Researcher: The target is an archaeal chorismate mutase domain-containing protein: MVRNYSEIRREILETDTQILNLIKKRQELFGELGDVKRRKGIPLLDSGEISERIIHLREEAARLSLDQESIVSIAEILERMAYRAQKSP

The starting nanobody, numbered sequentially along its chain, is: QVQLVETGGGLVQAGGSLRLSCAASGRTFFIYSMAWFRQAPGTEREFVALISWDGRTRYADSVKGRFVISRDNDKNMAYLQMNSLKSEDTAIYYCGATFADIDDDIGRPDEYLYWGQGTQVTVSS

Here is the predicted structure of the unmutated complex.
Amino acid sequence: MVRNYSEIRREILETDTQILNLIKKRQELFGELGDVKRRKGIPLLDSGEISERIIHLREEAARLSLDQESIVSIAEILERMAYRAQKSP
Amino acid sequence: QVQLVETGGGLVQAGGSLRLSCAASGRTFFIYSMAWFRQAPGTEREFVALISWDGRTRYADSVKGRFVISRDNDKNMAYLQMNSLKSEDTAIYYCGATFADIDDDIGRPDEYLYWGQGTQVTVSS
Repeated sequence: MVRNYSEIRREILETDTQILNLIKKRQELFGELGDVKRRKGIPLLDSGEISERIIHLREEAARLSLDQESIVSIAEILERMAYRAQKSP
Repeated sequence: QVQLVETGGGLVQAGGSLRLSCAASGRTFFIYSMAWFRQAPGTEREFVALISWDGRTRYADSVKGRFVISRDNDKNMAYLQMNSLKSEDTAIYYCGATFADIDDDIGRPDEYLYWGQGTQVTVSS
């Protein structure tokens, strides 16, 4: 069965919403992580952890046949967002 | 994954000027704050200036009014214009990239994710 133009557009919008919800969940997890780091005296910026997460996403991009350079760029933006989520308002 | 390369170092007379450049690789330069540090022999790497990802700046007291940091996101470049140079400005200058912004502890080298190889600045009397 082939979906028509309108059905595909609707599914894209629904998928975009799911992406944003997952980004929001990721932000909430980093907020919690920031609280743990402050309680334990761990620095919020950790280049080793950031590198490990980006490497993981590059590997997952390869497995899913996604453009690795684009996924790495997205990962870097997500990491900046994560750093800011760890900083308490 | 971001590679940084400094250029523009050299020998200059006291009172002179020099402009350092930092070229960055990759597609996401715009998300980083960029900073210059310097290191003289036998000392620790010391903060010089930072320009945040949104363009705000902070300077070490020793360089305020003499140095100007800037960036060009279209060219993936950060710059340090150094005026009224003094012998105590002699050092290797390093470009660094970080997610930190103006309000963070930006003077600490361990806040920086990526570093260039450095460029020598020598100020003669």

Modeller: Every structure and change in binding described here is a computed prediction, not a measurement.

Researcher: What does the first replacement, T28E in the binder's CDR1, do?

Modeller: It is predicted to diminish binding, so the starting design remains the current lead. Thr28 rests against target Ser73 and hydrogen-bonds to target Glu76, whereas Glu28 cannot be placed with confidence. Putting a carboxylate beside Glu76 probably trades a hydrogen bond for repulsion, though the uncertain geometry makes that tentative.

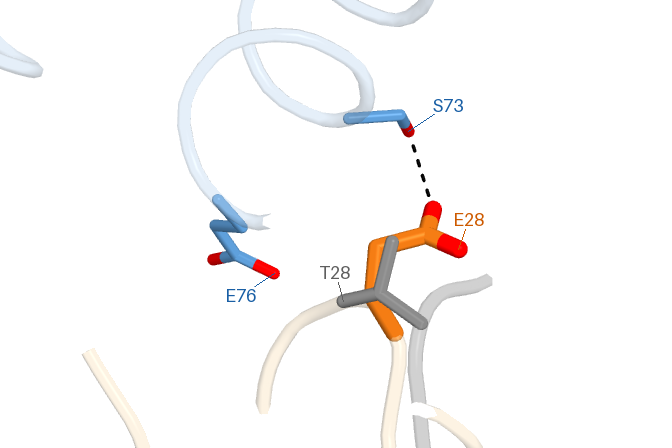
T28E is shown with target Ser73 and Glu76, with the old side chain in gray, the new one in orange and target residues in blue. Here and below, any dashes link polar atoms that lie close in one sampled model; a bond that most other predictions lack is treated as absent in the text.

Researcher: How about E111S, in CDR3?

Modeller: The modelled interface improves, and this becomes the current lead. Glu111 only grazes target Leu45 and Tyr83, while Ser111 settles against Leu45. Binder Arg108 also gains contact with target Pro43 and a hydrogen bond to the Leu45 backbone, and binder Tyr32 gains one to target Glu76. A small, uncharged residue may let the loop sit better on this largely nonpolar patch.

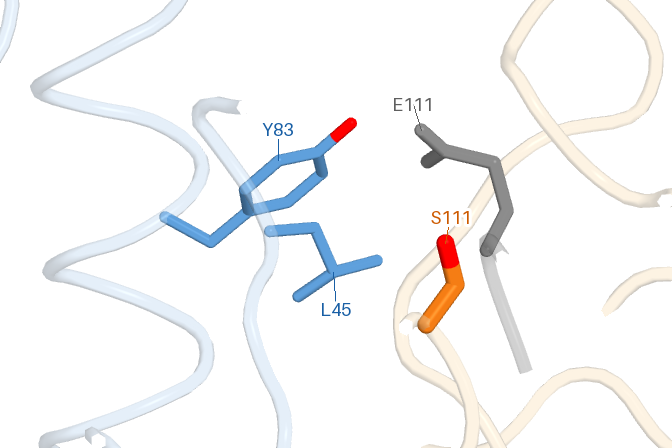
E111S is shown with target Leu45 and Tyr83.

Researcher: With Ser111 in place, what comes of D110V next door?

Modeller: Predicted binding is about the same, and the replacement is not kept. Aspartate and valine both hydrogen-bond to target Ser47 through their main chain, which may explain the tolerance. Binder Arg108 loses its bond to the backbone of target Leu45 without evident cost.

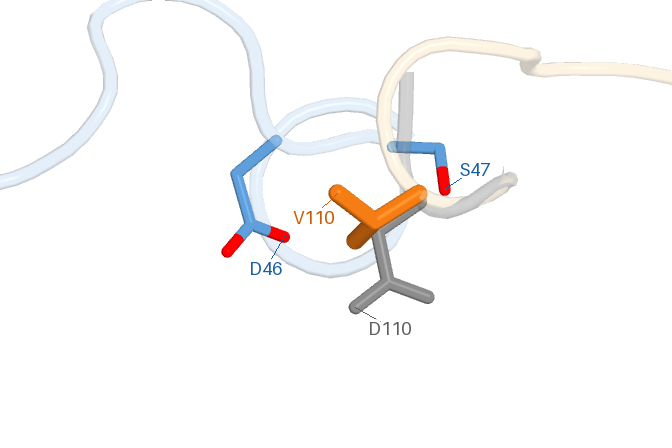
D110V is shown with target Asp46 and Ser47.

Researcher: And Y32H, back in CDR1?

Modeller: The modelled interface holds steady, so the current lead keeps tyrosine. The Tyr32 hydrogen bond to target Glu76 disappears, and the shorter histidine finds no lasting partner. That bond seems to contribute little overall.

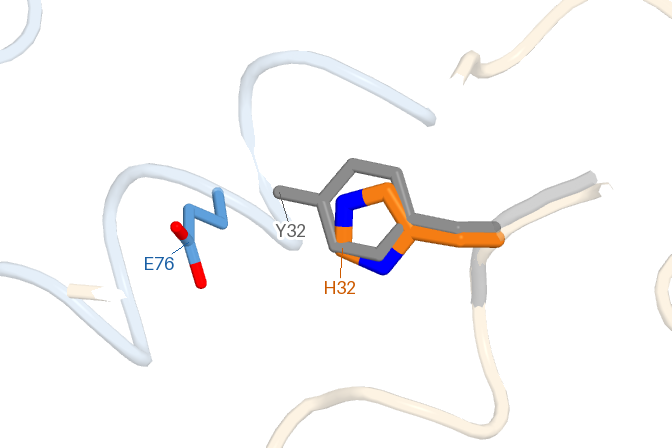
Y32H is shown with target Glu76.

Researcher: What happens with D110R?

Modeller: This is predicted to boost binding, and it joins Ser111 in the current lead. Arg110 retains the main-chain hydrogen bonds to target Ser47 and adds a salt bridge to target Asp46. Since removing the negative charge with valine makes no clear difference, the gain probably comes from the new pairing of opposite charges.

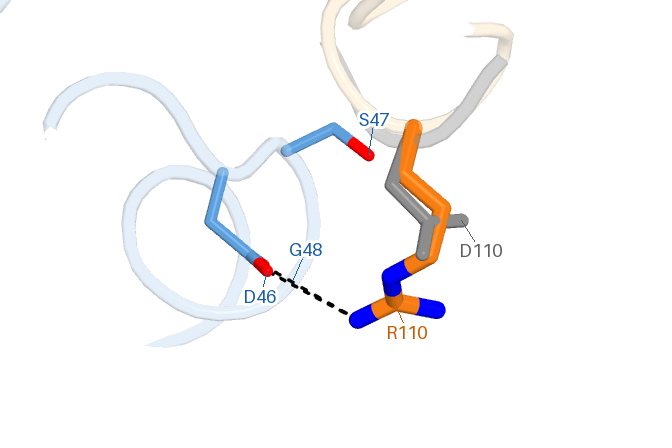
D110R is shown with target Asp46, Ser47 and Gly48.

Researcher: How does R27Y in CDR1 compare with that design?

Modeller: It leaves predicted binding essentially unchanged and is set aside. Arg27 lies against target Glu69 and hydrogen-bonds to target Ser70, while tyrosine merely brushes the target's Glu69 and Ser73. Elsewhere, the backbone of binder Ile31 gains a hydrogen bond to target Arg80, and binder Tyr32 loses its bond to target Glu76. These shifts may offset one another, or each may matter little.

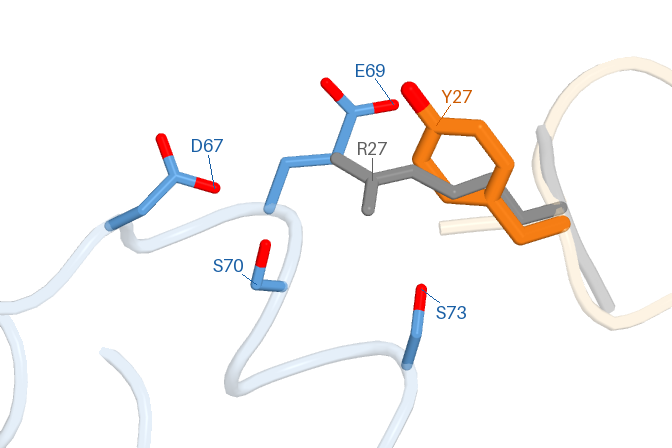
R27Y is shown with target Asp67, Glu69, Ser70 and Ser73.

Researcher: What about F30L, in the same loop?

Modeller: No real change in binding is predicted, and Phe30 stays. Neither side chain keeps in contact with the target. The backbone bond from binder Ile31 to target Arg80 appears here too, without a clear benefit.

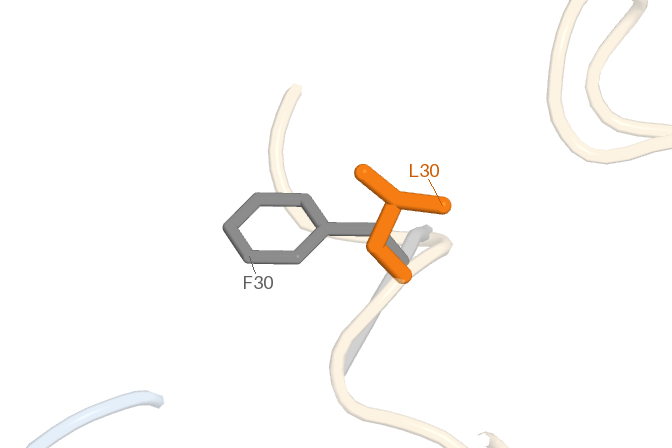
F30L is shown, with no target residue close enough to draw.

Researcher: The next round is Y114F, in CDR3. How does it fare?

Modeller: The modelled interface deteriorates, so tyrosine is retained. Tyr114 both hydrogen-bonds to target Glu76 and lies against it, but phenylalanine maintains neither contact. The two differ only by a hydroxyl, which suggests that this group anchors the ring at the glutamate.

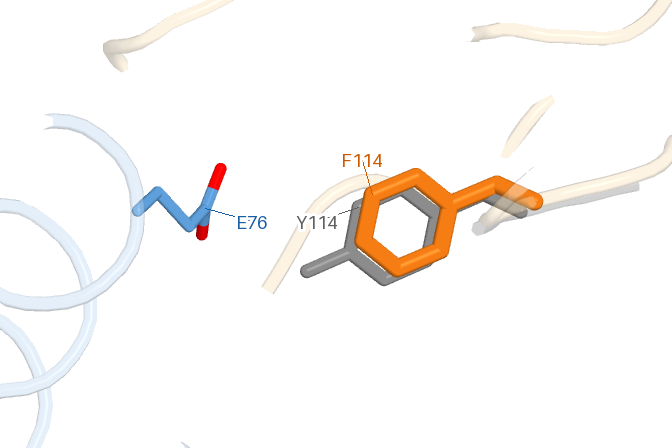
Y114F is shown with target Glu76.

Researcher: What does W53M do in CDR2?

Modeller: Predicted binding stays level, and the current lead keeps Trp53. Methionine leans on target Arg80 as tryptophan does. A flexible nonpolar chain apparently serves about as well as an aromatic ring against this arginine.

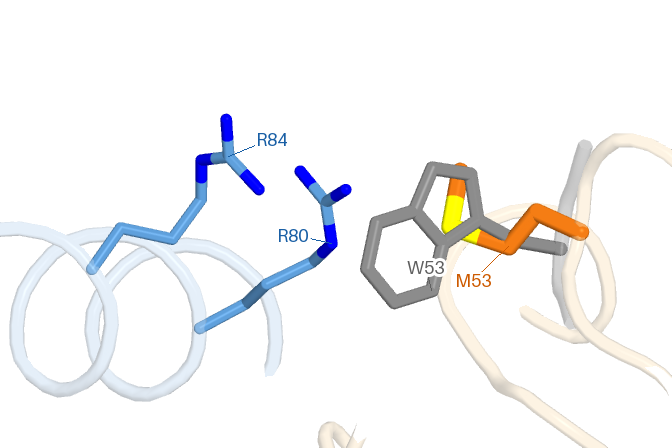
W53M is shown with target Arg80 and Arg84.

Researcher: And L113I, in CDR3?

Modeller: The modelled interface is about as good as before, so leucine stays. Leu113 touches target Ser47 and Ile50, while isoleucine keeps only Ile50, and binder Arg27 loses its hydrogen bond to target Ser70. Preserving the hydrophobic contact with Ile50 may be enough.

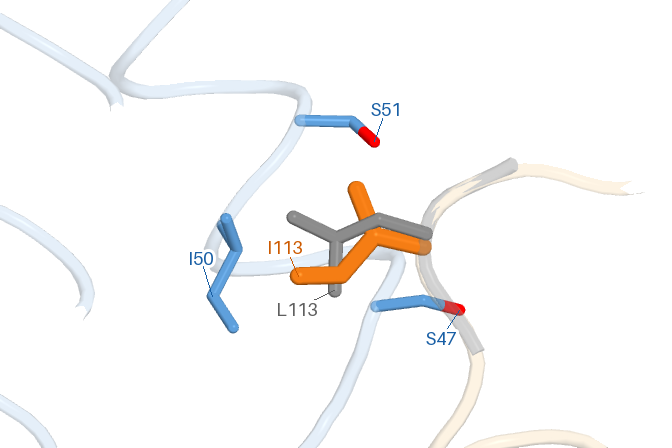
L113I is shown with target Ser47, Ile50 and Ser51.

Researcher: What follows from I31W, in CDR1?

Modeller: It is predicted to diminish binding sharply and is dropped. Tryptophan sits against target Glu76 and Ile77, as isoleucine does, but its neighbours suffer. Binder Arg27 and Tyr32 lose their hydrogen bonds to target Ser70 and Glu76, respectively, and binder Thr28 comes away from target Ser73. The bulky ring probably pushes the loop out of place on the target's helix.

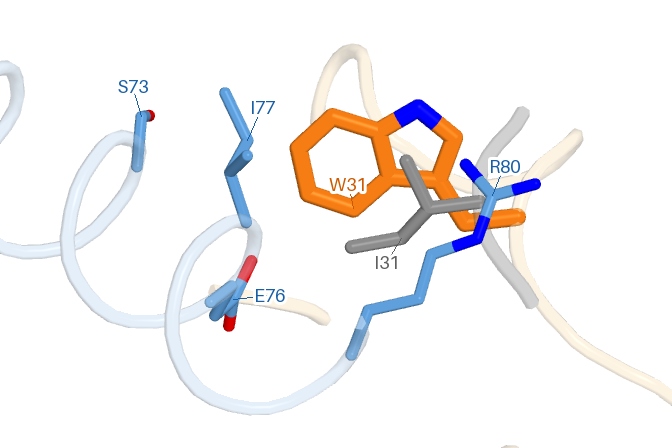
I31W is shown with target Ser73, Glu76, Ile77 and Arg80.

Researcher: Returning to CDR3, how does S111R turn out?

Modeller: The modelled interface deteriorates, and Ser111 remains. Serine touches only target Leu45, whereas arginine also reaches target Pro43 and hydrogen-bonds to the Leu45 backbone. Binder Arg108, however, loses those very contacts. The long side chain seems to displace a useful neighbour, perhaps crowding positive charges together, and added packing of binder Arg110 against target Asp46 does not compensate.

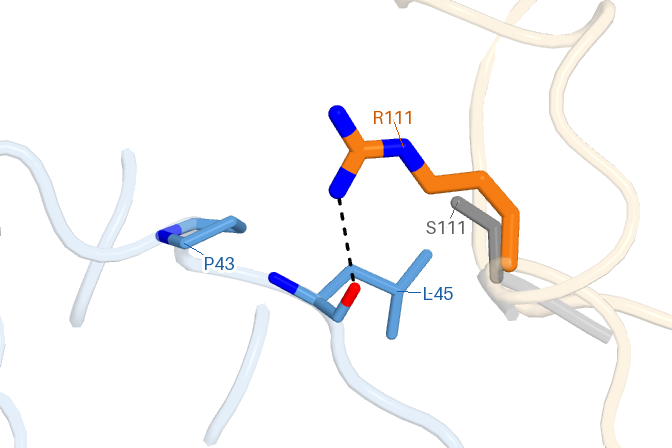
S111R is shown with target Pro43 and Leu45.

Researcher: What about L113P?

Modeller: A large loss of binding is predicted, so the current lead stands. Proline keeps the contact with target Ser47 but gives up target Ile50, which both leucine and isoleucine reach. Binder Tyr114 also stops packing against target Glu76, although the backbone of binder Val2 gains a hydrogen bond there. Beyond the lost hydrophobic contact, proline's constrained backbone may distort this end of CDR3.

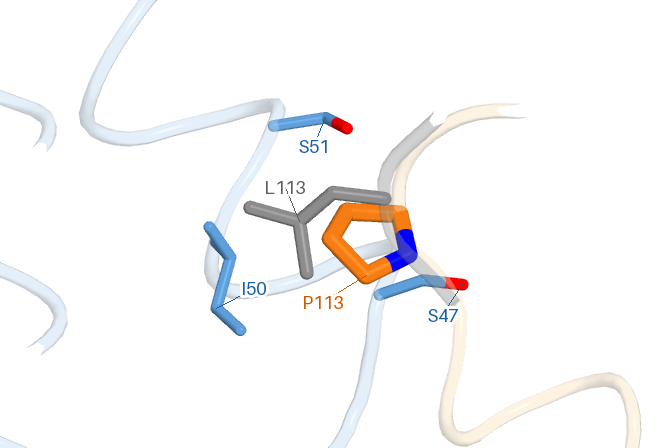
L113P is shown with target Ser47, Ile50 and Ser51.

Researcher: How does the round with Y32F in CDR1 go?

Modeller: The modelled interface improves, and Phe32 enters the current lead. The ring now rests against target Glu76 instead of hydrogen-bonding to it. Binder Thr28 gains contact with target Ile77 and the backbone of binder Ile31 bonds to target Arg80, while binder Leu113 leaves target Ser47. Histidine also drops the hydrogen bond but brings no gain, so the benefit plausibly comes from ring packing and a better seated loop.

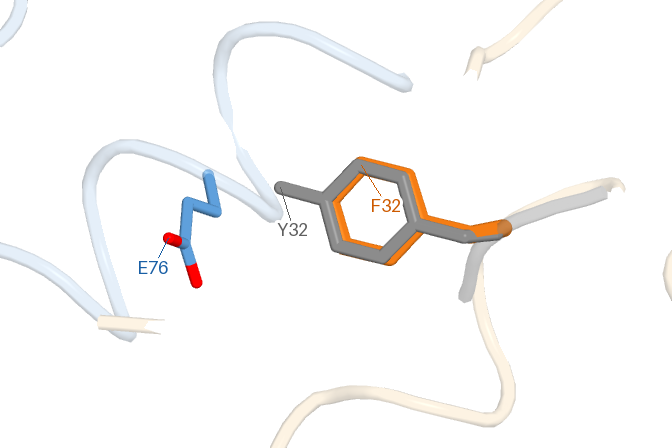
Y32F is shown with target Glu76.

Researcher: From there, what does D104W do in CDR3?

Modeller: It is predicted to diminish binding and is not carried forward. Asp104 hydrogen-bonds to target Tyr83 and forms a salt bridge with target Lys87, while tryptophan makes no persistent contact. This spot appears to suit a compact carboxylate that can engage both partners.

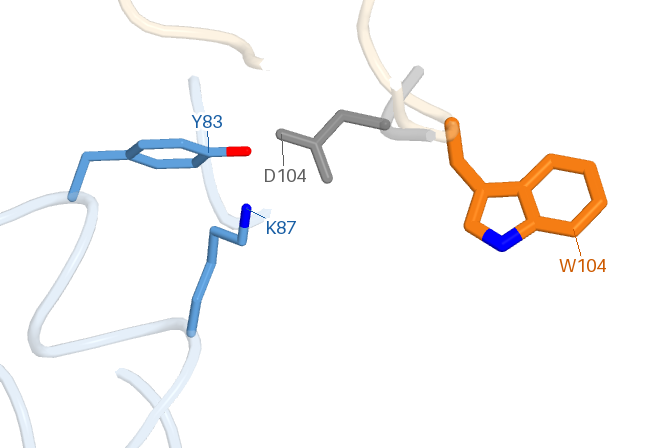
D104W is shown with target Tyr83 and Lys87.

Researcher: And F99Y, in the same loop?

Modeller: Predicted binding hardly moves, so Phe99 stays. Either ring nestles among the target's Leu45, Ile50, Glu79, Arg80 and Tyr83. Tyrosine adds a hydrogen bond to the backbone of target Glu76, but binder Ile31 loses its backbone bond to Arg80, possibly cancelling any gain.

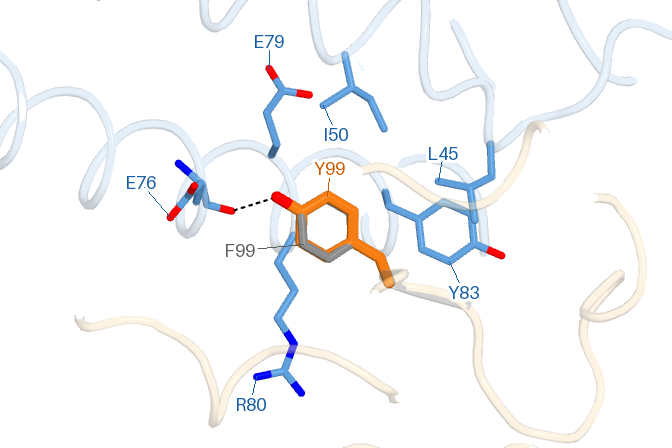
F99Y is shown with target Leu45, Ile50, Glu76, Glu79, Arg80 and Tyr83.

Researcher: What is the effect of F30N, in CDR1?

Modeller: The modelled interface is much the same, and the replacement is not adopted. Like phenylalanine and leucine, the polar asparagine has no stable contact with the target, so this side chain seems to play little part in recognition.

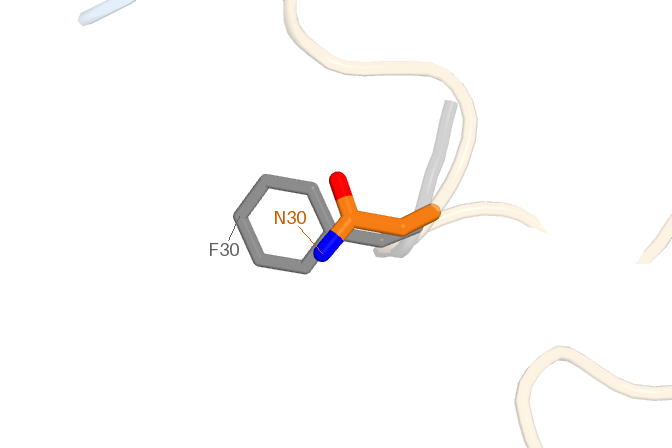
F30N is shown, with no target residue near enough to include.

Researcher: And R27H?

Modeller: Binding is predicted to stay about the same, leaving Arg27 in place. Arginine hydrogen-bonds to target Ser70 and the backbone of target Glu69, while histidine holds on to nothing. Together with the tyrosine result, this suggests that those bonds are dispensable.

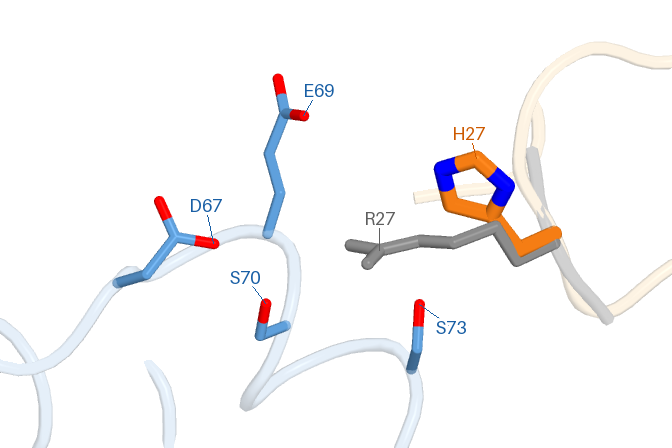
R27H is shown with target Asp67, Glu69, Ser70 and Ser73.

Researcher: Which design comes out best overall?

Modeller: The one carrying Y32F/D110R/E111S. It is predicted to bind far better than the starting nanobody, with moderate confidence in the modelled interface. Its sequence is: QVQLVETGGGLVQAGGSLRLSCAASGRTFFIFSMAWFRQAPGTEREFVALISWDGRTRYADSVKGRFVISRDNDKNMAYLQMNSLKSEDTAIYYCGATFADIDDDIGRPRSYLYWGQGTQVTVSS

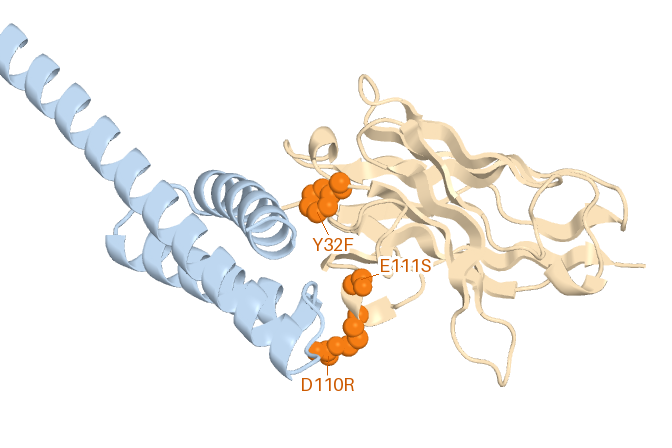
The whole final complex is shown with the target in pale blue, the binder in pale orange and the Y32F/D110R/E111S side chains as orange spheres.

Researcher: What does this target want from a binder?

Modeller: Along the target's helix from Ser73 to Arg80, the predictions favor a closely fitted CDR1, with a small hydrogen-bonding Thr28, a moderately sized hydrophobic Ile31 and a nonpolar ring at Phe32. Binder Tyr114 appears to need its hydroxyl for target Glu76, so the same tyrosine-to-phenylalanine replacement can help or hurt beside a single target residue.

In CDR3, an aromatic ring at binder position 99 sits between the target's Leu45, Ile50 and the helix bearing Tyr83. Around it, the predictions favor leucine or isoleucine at binder position 113 against Ile50, and a small Ser111 against Leu45 that leaves room for binder Arg108. They also favor complementary charges, with binder Arg110 facing target Asp46 and binder Asp104 facing target Lys87.

Binder positions 27, 30 and 53 tolerate the replacements tried. The predictions argue against a negative charge at 28, bulk at 31, long charged side chains at 111, proline at 113, and giving up the polar contacts at 104 or 114.